Fitting a minibinder to a bacterial ABM domain

A tyrosine marks one end of this binding site, its ring offering a broad face for a binder to lean on. From there the site runs along a helix lined with leucines and amides, rounds a short loop and returns along a strand. The target is a bacterial ABM domain-containing protein, and the binder is a 66-residue minibinder that meets it with two helices.

Target sequence: MAIVVKYDVQGMDASRYDEIIRQLAAIGQGEPDGRMYHICYGDSERLQVIDVFEDYDRLNAFGQQLLPILQRLGIEVQPEAIEVYNIIEGRAD

Starting binder: MPMSASELFDLAQQYNQEAARLFDEAKGAGGEERRRKKRLGITYISRFFDALNRGLRARRRERAAQ

Modelled complex:
Amino acid sequence: MAIVVKYDVQGMDASRYDEIIRQLAAIGQGEPDGRMYHICYGDSERLQVIDVFEDYDRLNAFGQQLLPILQRLGIEVQPEAIEVYNIIEGRAD
Amino acid sequence: MPMSASELFDLAQQYNQEAARLFDEAKGAGGEERRRKKRLGITYISRFFDALNRGLRARRRERAAQ
Repeated sequence: MAIVVKYDVQGMDASRYDEIIRQLAAIGQGEPDGRMYHICYGDSERLQVIDVFEDYDRLNAFGQQLLPILQRLGIEVQPEAIEVYNIIEGRAD
Repeated sequence: MPMSASELFDLAQQYNQEAARLFDEAKGAGGEERRRKKRLGITYISRFFDALNRGLRARRRERAAQ
């Protein structure tokens, strides 16, 4: 069962977001196994994130990799994990 | 006595480990028991991040006091 994760992030600007992405990529987690979608949206001073994972195991495994990065950078996030009811892929040509 | 940043980070790791155990136990369970364990695992993921965030705030206070 797929899981949507909504991250409530305090004070996420573009430089903090980009640094998290850079550090994830540096440990091989730029495209983590089982994260189907990563969507970063909002103002560049107040970015928000939605992830979609294939299941709870994939969510938990990614969270373990993300934790030390958030600790080093001092970035507070509070995720809300919600079971996915349905996903419909659009056609983008 | 308020918890130190180090104690809060340790608590966060304990919650993360409990979530992992619950998801693993769910693999061996069926039906309603599997669903219940998965939902509880999500609860512990939420507790994990809450403790982590509290630890980050405590660390900022400790560093500001130096």

All the structures and outcomes here come from computation, and none has been measured in an experiment. Each variant is built on the best design so far, called the reference, and compared with it. Swaps are always made in the binder.

What does K38E/S46E do to the starting design? On the binder's second helix, K38 rests on that tyrosine, the target's Y56, while S46 hydrogen-bonds to the target's Q78. Predicted affinity is higher, and this variant becomes the reference. E38 still lies against Y56, and E46 keeps a backbone hydrogen bond with Q78 while adding one to the backbone of the target's A81. Longer reach along the strand may help, but neither swap can be credited alone.

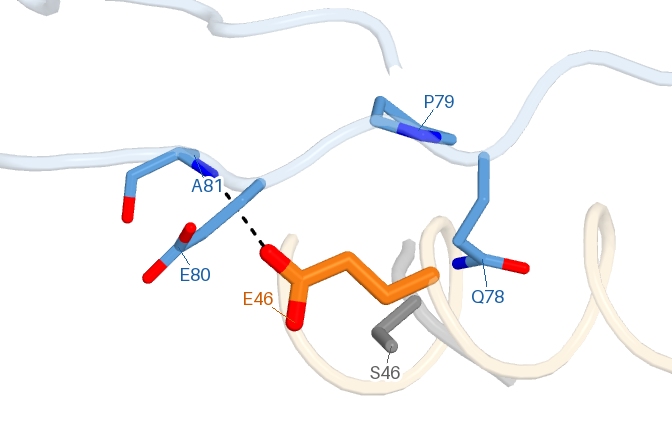
S46E beside target residues Q78, P79 and A81, with the old side chain in gray, the new one in orange and the target's residues in blue. Only one of the repeated predictions is pictured each time, with dashes for its possible hydrogen bonds; the text goes by what most predictions agree on, which may be fewer bonds.

How much does the hydroxyl added by F49Y matter? The binder's F49, midway along the second helix, packs against the target's P79. The swap is expected to enhance affinity greatly, and Y49 joins the reference. The ring still sits on P79, while the binder's first helix gains contacts with the target's N60, Q64 and Q71. Tyrosine may seat the whole binder a little differently, though its own contacts do not explain so large a gain.

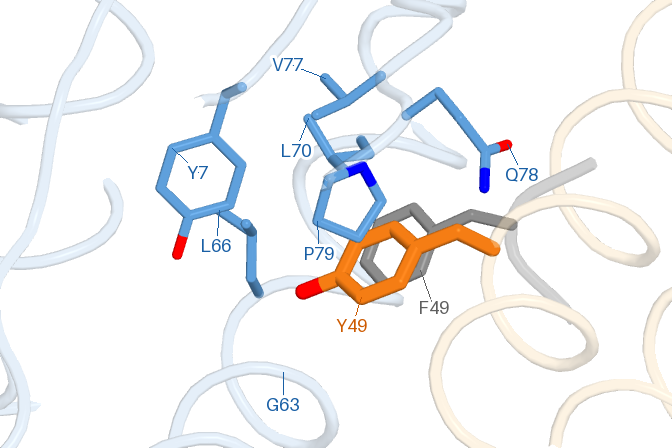
F49Y among target residues Y7, L66, L70, V77 and P79.

Can N16L trade polar bonds for packing? N16, on the binder's first helix, hydrogen-bonds to the side chain and backbone of the target's N60 and lies against Q64. The variant is inferior by the score. Leucine packs against the target's G63, Q64 and L67, but keeps only a backbone bond with N60. The extra greasy contact apparently cannot repay the loss of the amide's hydrogen bonds.

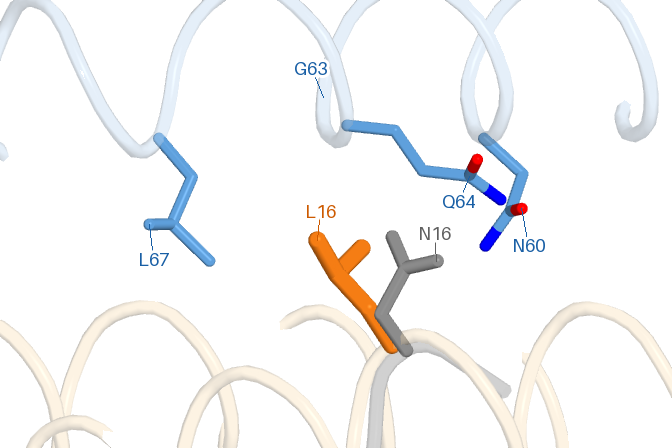
N16L with target residues N60, G63, Q64 and L67.

What about exchanging one ring for another with F23H? Farther along the first helix, the binder's F23 covers the target's Y56 and N60. Predicted affinity is much lower. Histidine only grazes both residues, probably because its smaller, more polar ring is a poor substitute for a broad hydrophobic face.

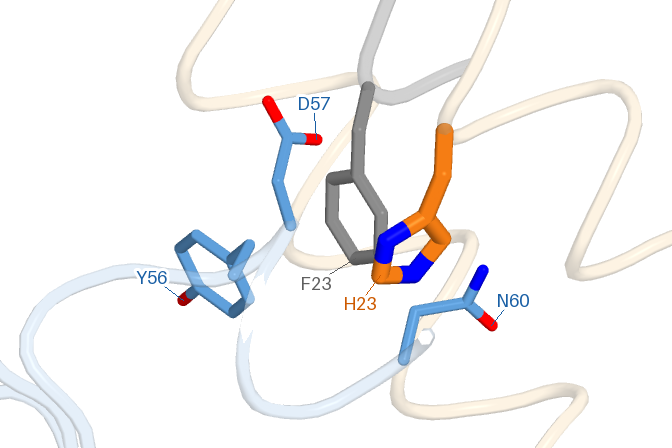
F23H next to target residues Y56, D57 and N60.

Does the single carbon removed by I45V make a difference? The binder's I45 reaches from the second helix to the target's L59 and N60. The swap is expected to reduce affinity. Valine makes no lasting contact with the target, so it seems to have suitable chemistry but too little length.

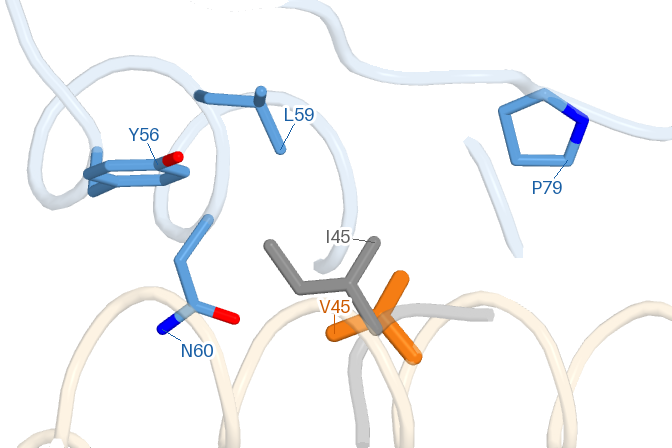
I45V near target residues Y56, L59 and N60.

How does N16Y/R59Q fare? The binder's N16 bonds to the target's N60, and its R59, late in the second helix, bonds to the backbone of the target's Q71. Predicted affinity falls. The binder shifts position, with Y16 just brushing the target's Q64 and L67 and Q59 losing steady contact. Hydrogen bonds disappear at both positions, so either swap could be responsible.

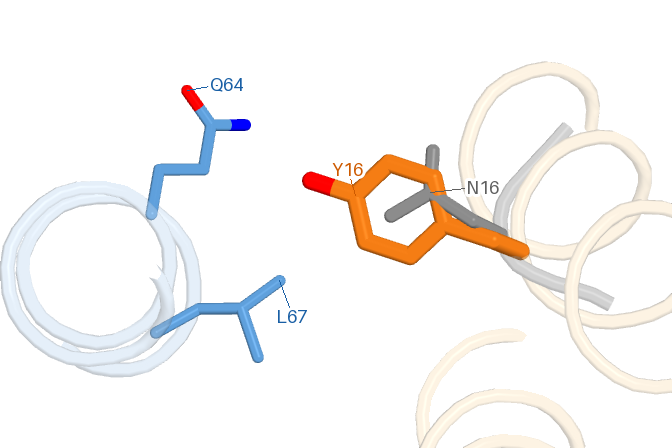
N16Y near target residues Q64 and L67, with the old binder superimposed on the new pose.

What happens when A12F puts a large ring on the first helix? The binder's A12 makes only glancing contact with the target's L67. By the score, the variant is inferior. F12 does pack against L67, but the binder's Q13 loses its bond to the target's Q64, and N16 loses part of its hold on the target's N60. The added bulk may disturb these polar neighbors.

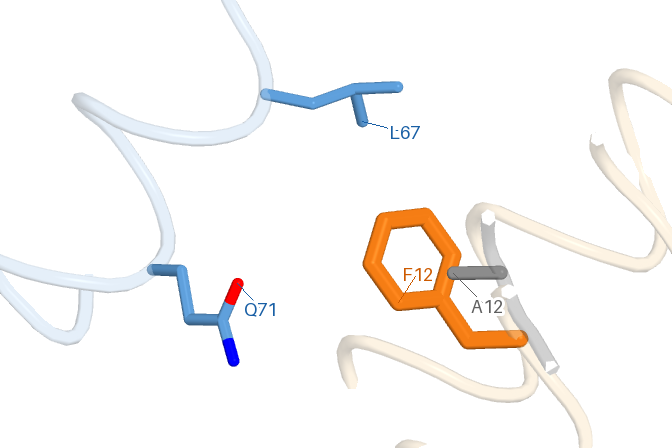
A12F facing target residues L67 and Q71.

How does the interface respond to the charges in E38R/Y49E? The binder's E38 touches the target's Y56 and sits near the like-charged E83, while Y49 rests on the target's P79. Predicted affinity drops sharply. No reliable binding pose emerges, so there are no new contacts to read. Putting a carboxylate into the ring's largely hydrophobic surroundings is a plausible cause, although the two swaps cannot be separated.

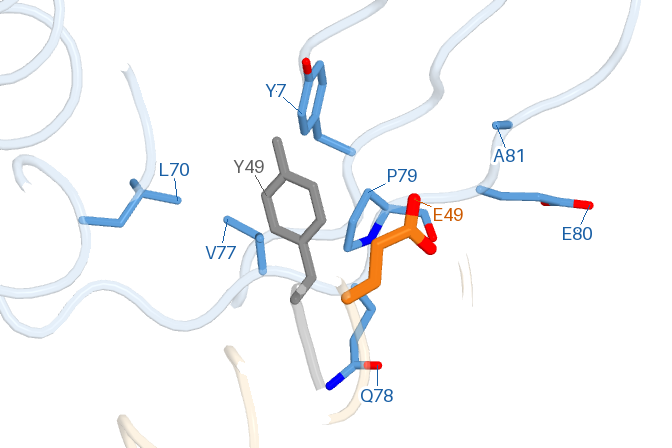
Y49E with target residues Y7, L70, V77 and P79.

And what of Y49F/R59Q? This takes the hydroxyl off the binder ring that lies on the target's P79, and replaces the arginine bonded to the backbone of the target's Q71. The pair is expected to reduce affinity substantially. F49 packs against the target's L67 and P79, Q59 has no stable partner, and the first helix loses the contacts that arrived with Y49. This agrees with the earlier preference for tyrosine, though R59Q may add to the cost.

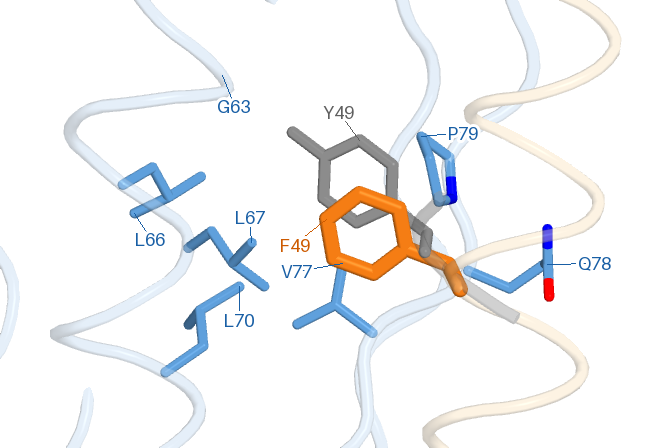
Y49F among target residues L66, L67, L70, V77 and P79.

What does E46S/N53D change along the target's strand? The binder's E46 makes a backbone hydrogen bond with the target's Q78, while N53 packs against E76 and bonds to Q78 and the backbone of V77. The variant is inferior by the score. The binder moves, leaving S46 scarcely in reach of the target's A81 and D53 merely resting on Q78. Aspartate lacks asparagine's side-chain hydrogen-bond donor and brings negative charge toward E76, which could explain the loss, but serine may contribute too.

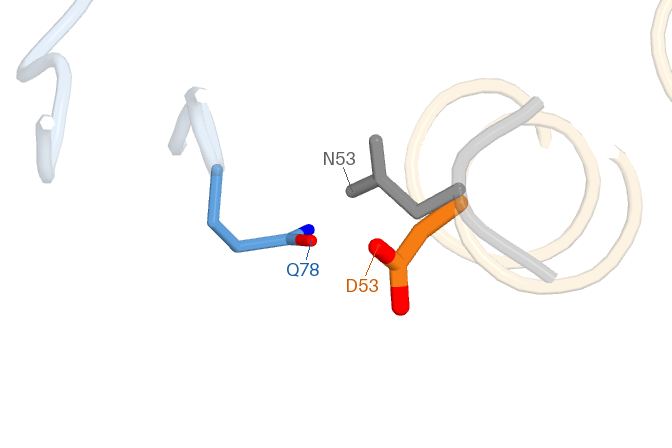
N53D beside the target's Q78, with the old binder overlaid on the new pose.

Does branching matter in L56I? The binder's L56 lies against the target's Q71, G74 and E76, where the helix gives way to the loop. Predicted affinity is about the same, so the reference keeps leucine. Isoleucine touches the same residues, suggesting that this spot accepts either shape of a medium-sized hydrophobic side chain.

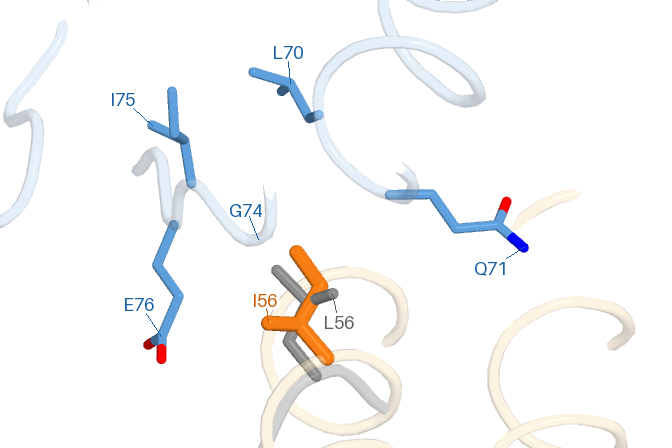
L56I against target residues Q71, G74 and E76.

Is one positive charge as good as another in K27R? The binder's K27 forms a salt bridge with the target's D57. The two designs are about level by the score, and lysine stays. Arginine makes the same bridge, so the charge probably matters more than the group carrying it.

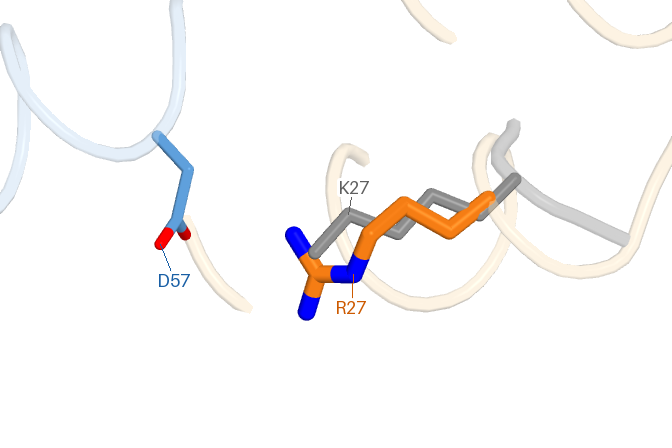
K27R opposite the target's D57.

What follows when E46Q removes a negative charge? The binder's E46 has a backbone hydrogen bond with the target's Q78. The swap is expected to leave affinity essentially unchanged and is not carried forward. Glutamine bonds to Q78 and to the backbone of the target's P79. A long polar side chain appears to serve here with or without a charge.

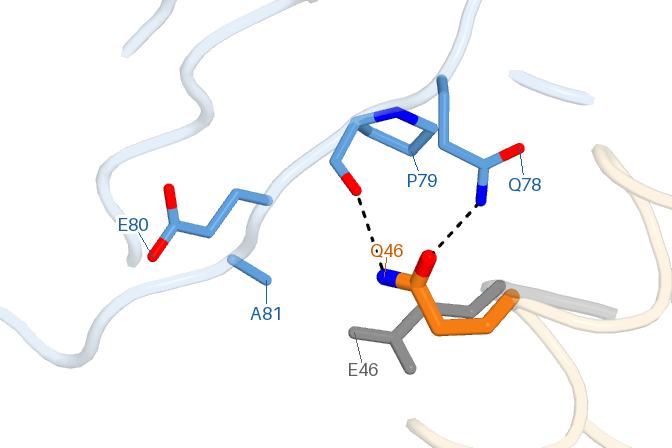
E46Q along target residues Q78, P79, E80 and A81.

How do the side chains of N53W/L56M suit the region around the loop? The binder's N53 bonds to the target's V77 and Q78, and L56 packs against the target's Q71, G74 and E76. The variant is far inferior by the score, and its binding pose cannot be placed with confidence. Tryptophan may be too bulky for a spot where a small amide meets the strand, but methionine's share is unknown.

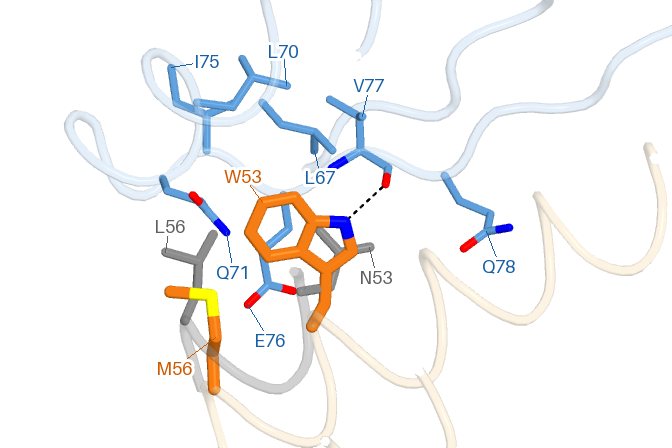
N53W/L56M with target residues Q71, I75, E76, V77 and Q78.

What does N16H/L56K bring? It replaces the binder's amide at the target's N60 and its leucine at the target's Q71, G74 and E76. Predicted affinity is lower. In a shifted pose, H16 only skims the target's L67, and K56 packs against E76 alone, without forming a salt bridge. As with leucine and tyrosine at position 16, the bonding to N60 is eroded, though lysine's reduced packing could matter as well.

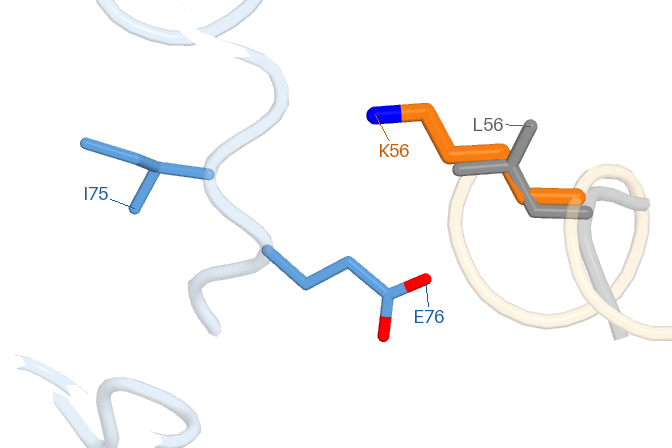
L56K near target residues I75 and E76, with the old binder aligned to the new pose.

Can a charged residue stand in for leucine in L52E? The binder's L52 packs against the target's L67 and L70. Predicted affinity hardly moves, and the reference retains leucine. Glutamate lies along the target's L67 and Q71 and hydrogen-bonds to Q71. Its carbon stem probably preserves some packing, while the new bond makes up for the lost L70 contact.

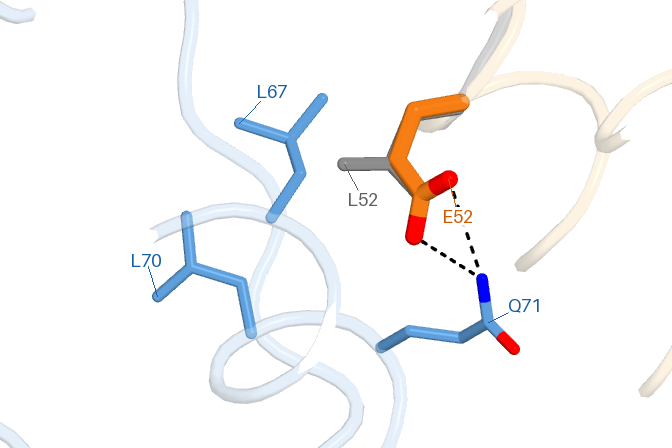
L52E with target residues L67, L70 and Q71.

Does F23L offer what the phenyl ring does? The binder's F23 spans the target's Y56 and N60. This swap is expected to reduce affinity, though less severely than histidine. Leucine keeps the N60 contact but loses Y56. Together, the two variants suggest that the position benefits from both hydrophobicity and the breadth of phenylalanine.

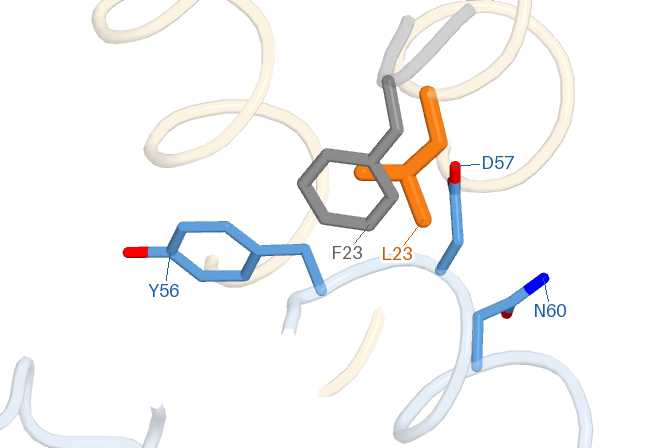
F23L beside target residues Y56, D57 and N60.

What if I45Q supplies a longer, polar side chain? The binder's I45 sits against the target's L59 and N60. Predicted affinity is far lower. Glutamine makes only faint contact with either, and the binder's Q13 and N16 lose hydrogen bonds to the target's helix. Taken with valine, this suggests that the spot needs both sufficient reach and a nonpolar surface.

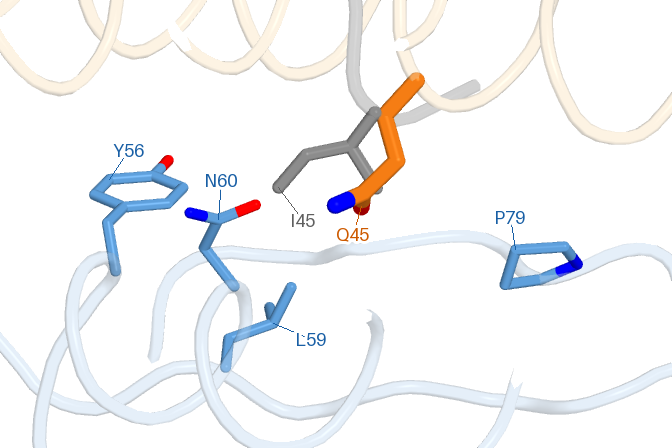
I45Q near target residues Y56, L59 and N60.

How does an amide do in place of a ring in F48Q? The binder's F48 packs against the target's G63 and L67. The variant is superior by the score and becomes the reference. Glutamine keeps the L67 contact and adds a hydrogen bond to the target's N60, while the binder's neighboring Y49 now packs against the target's L67, L70 and V77 as well. The slimmer side chain probably helps both by bonding and by letting the tyrosine settle in.

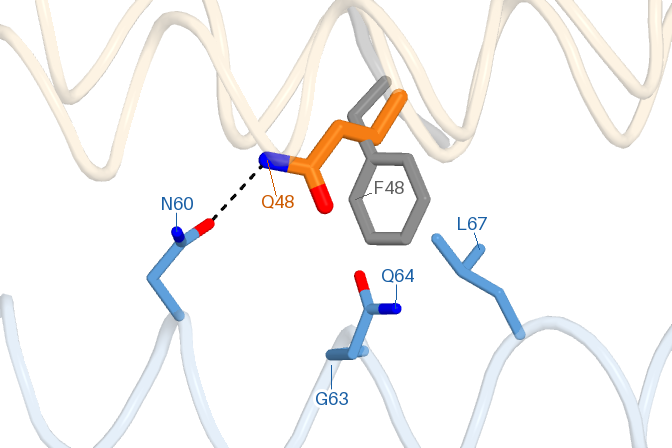
F48Q facing target residues N60, G63, Q64 and L67.

The best design overall carries K38E/S46E/F48Q/F49Y. Its predicted affinity is far higher than the starting binder's, and its interface is modelled with confidence.

Final binder: MPMSASELFDLAQQYNQEAARLFDEAKGAGGEERRRKERLGITYIERQYDALNRGLRARRRERAAQ

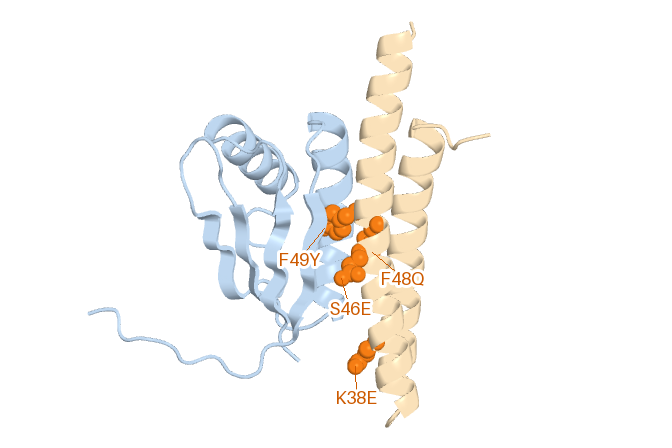
The final complex, with the target in pale blue, the binder in pale orange and side chains that differ from the start as orange spheres.

What, then, does this target want? The predictions favor tyrosine at binder position 49, set among the target's L66, L67, L70, V77 and P79. They favor phenylalanine at 23 over the target's Y56 and N60, and isoleucine at 45 against its L59 and N60. Around this packing they favor neutral amides: the binder's N16 and Q48 bonding to the target's N60, and N53 bonding to the target's strand, although 53 was only changed alongside other swaps. The same caveat applies to keeping the binder's R59 at the backbone of the target's Q71.

Other binder positions allow a choice, with similar predicted affinity for lysine or arginine at 27, glutamate or glutamine at 46, leucine or glutamate at 52, and leucine or isoleucine at 56. The predictions argue against smaller or more polar side chains at 23 and 45, dropping the hydroxyl at 49, adding a bulky ring at 12, and giving up the hydrogen bonds at 16 for extra packing.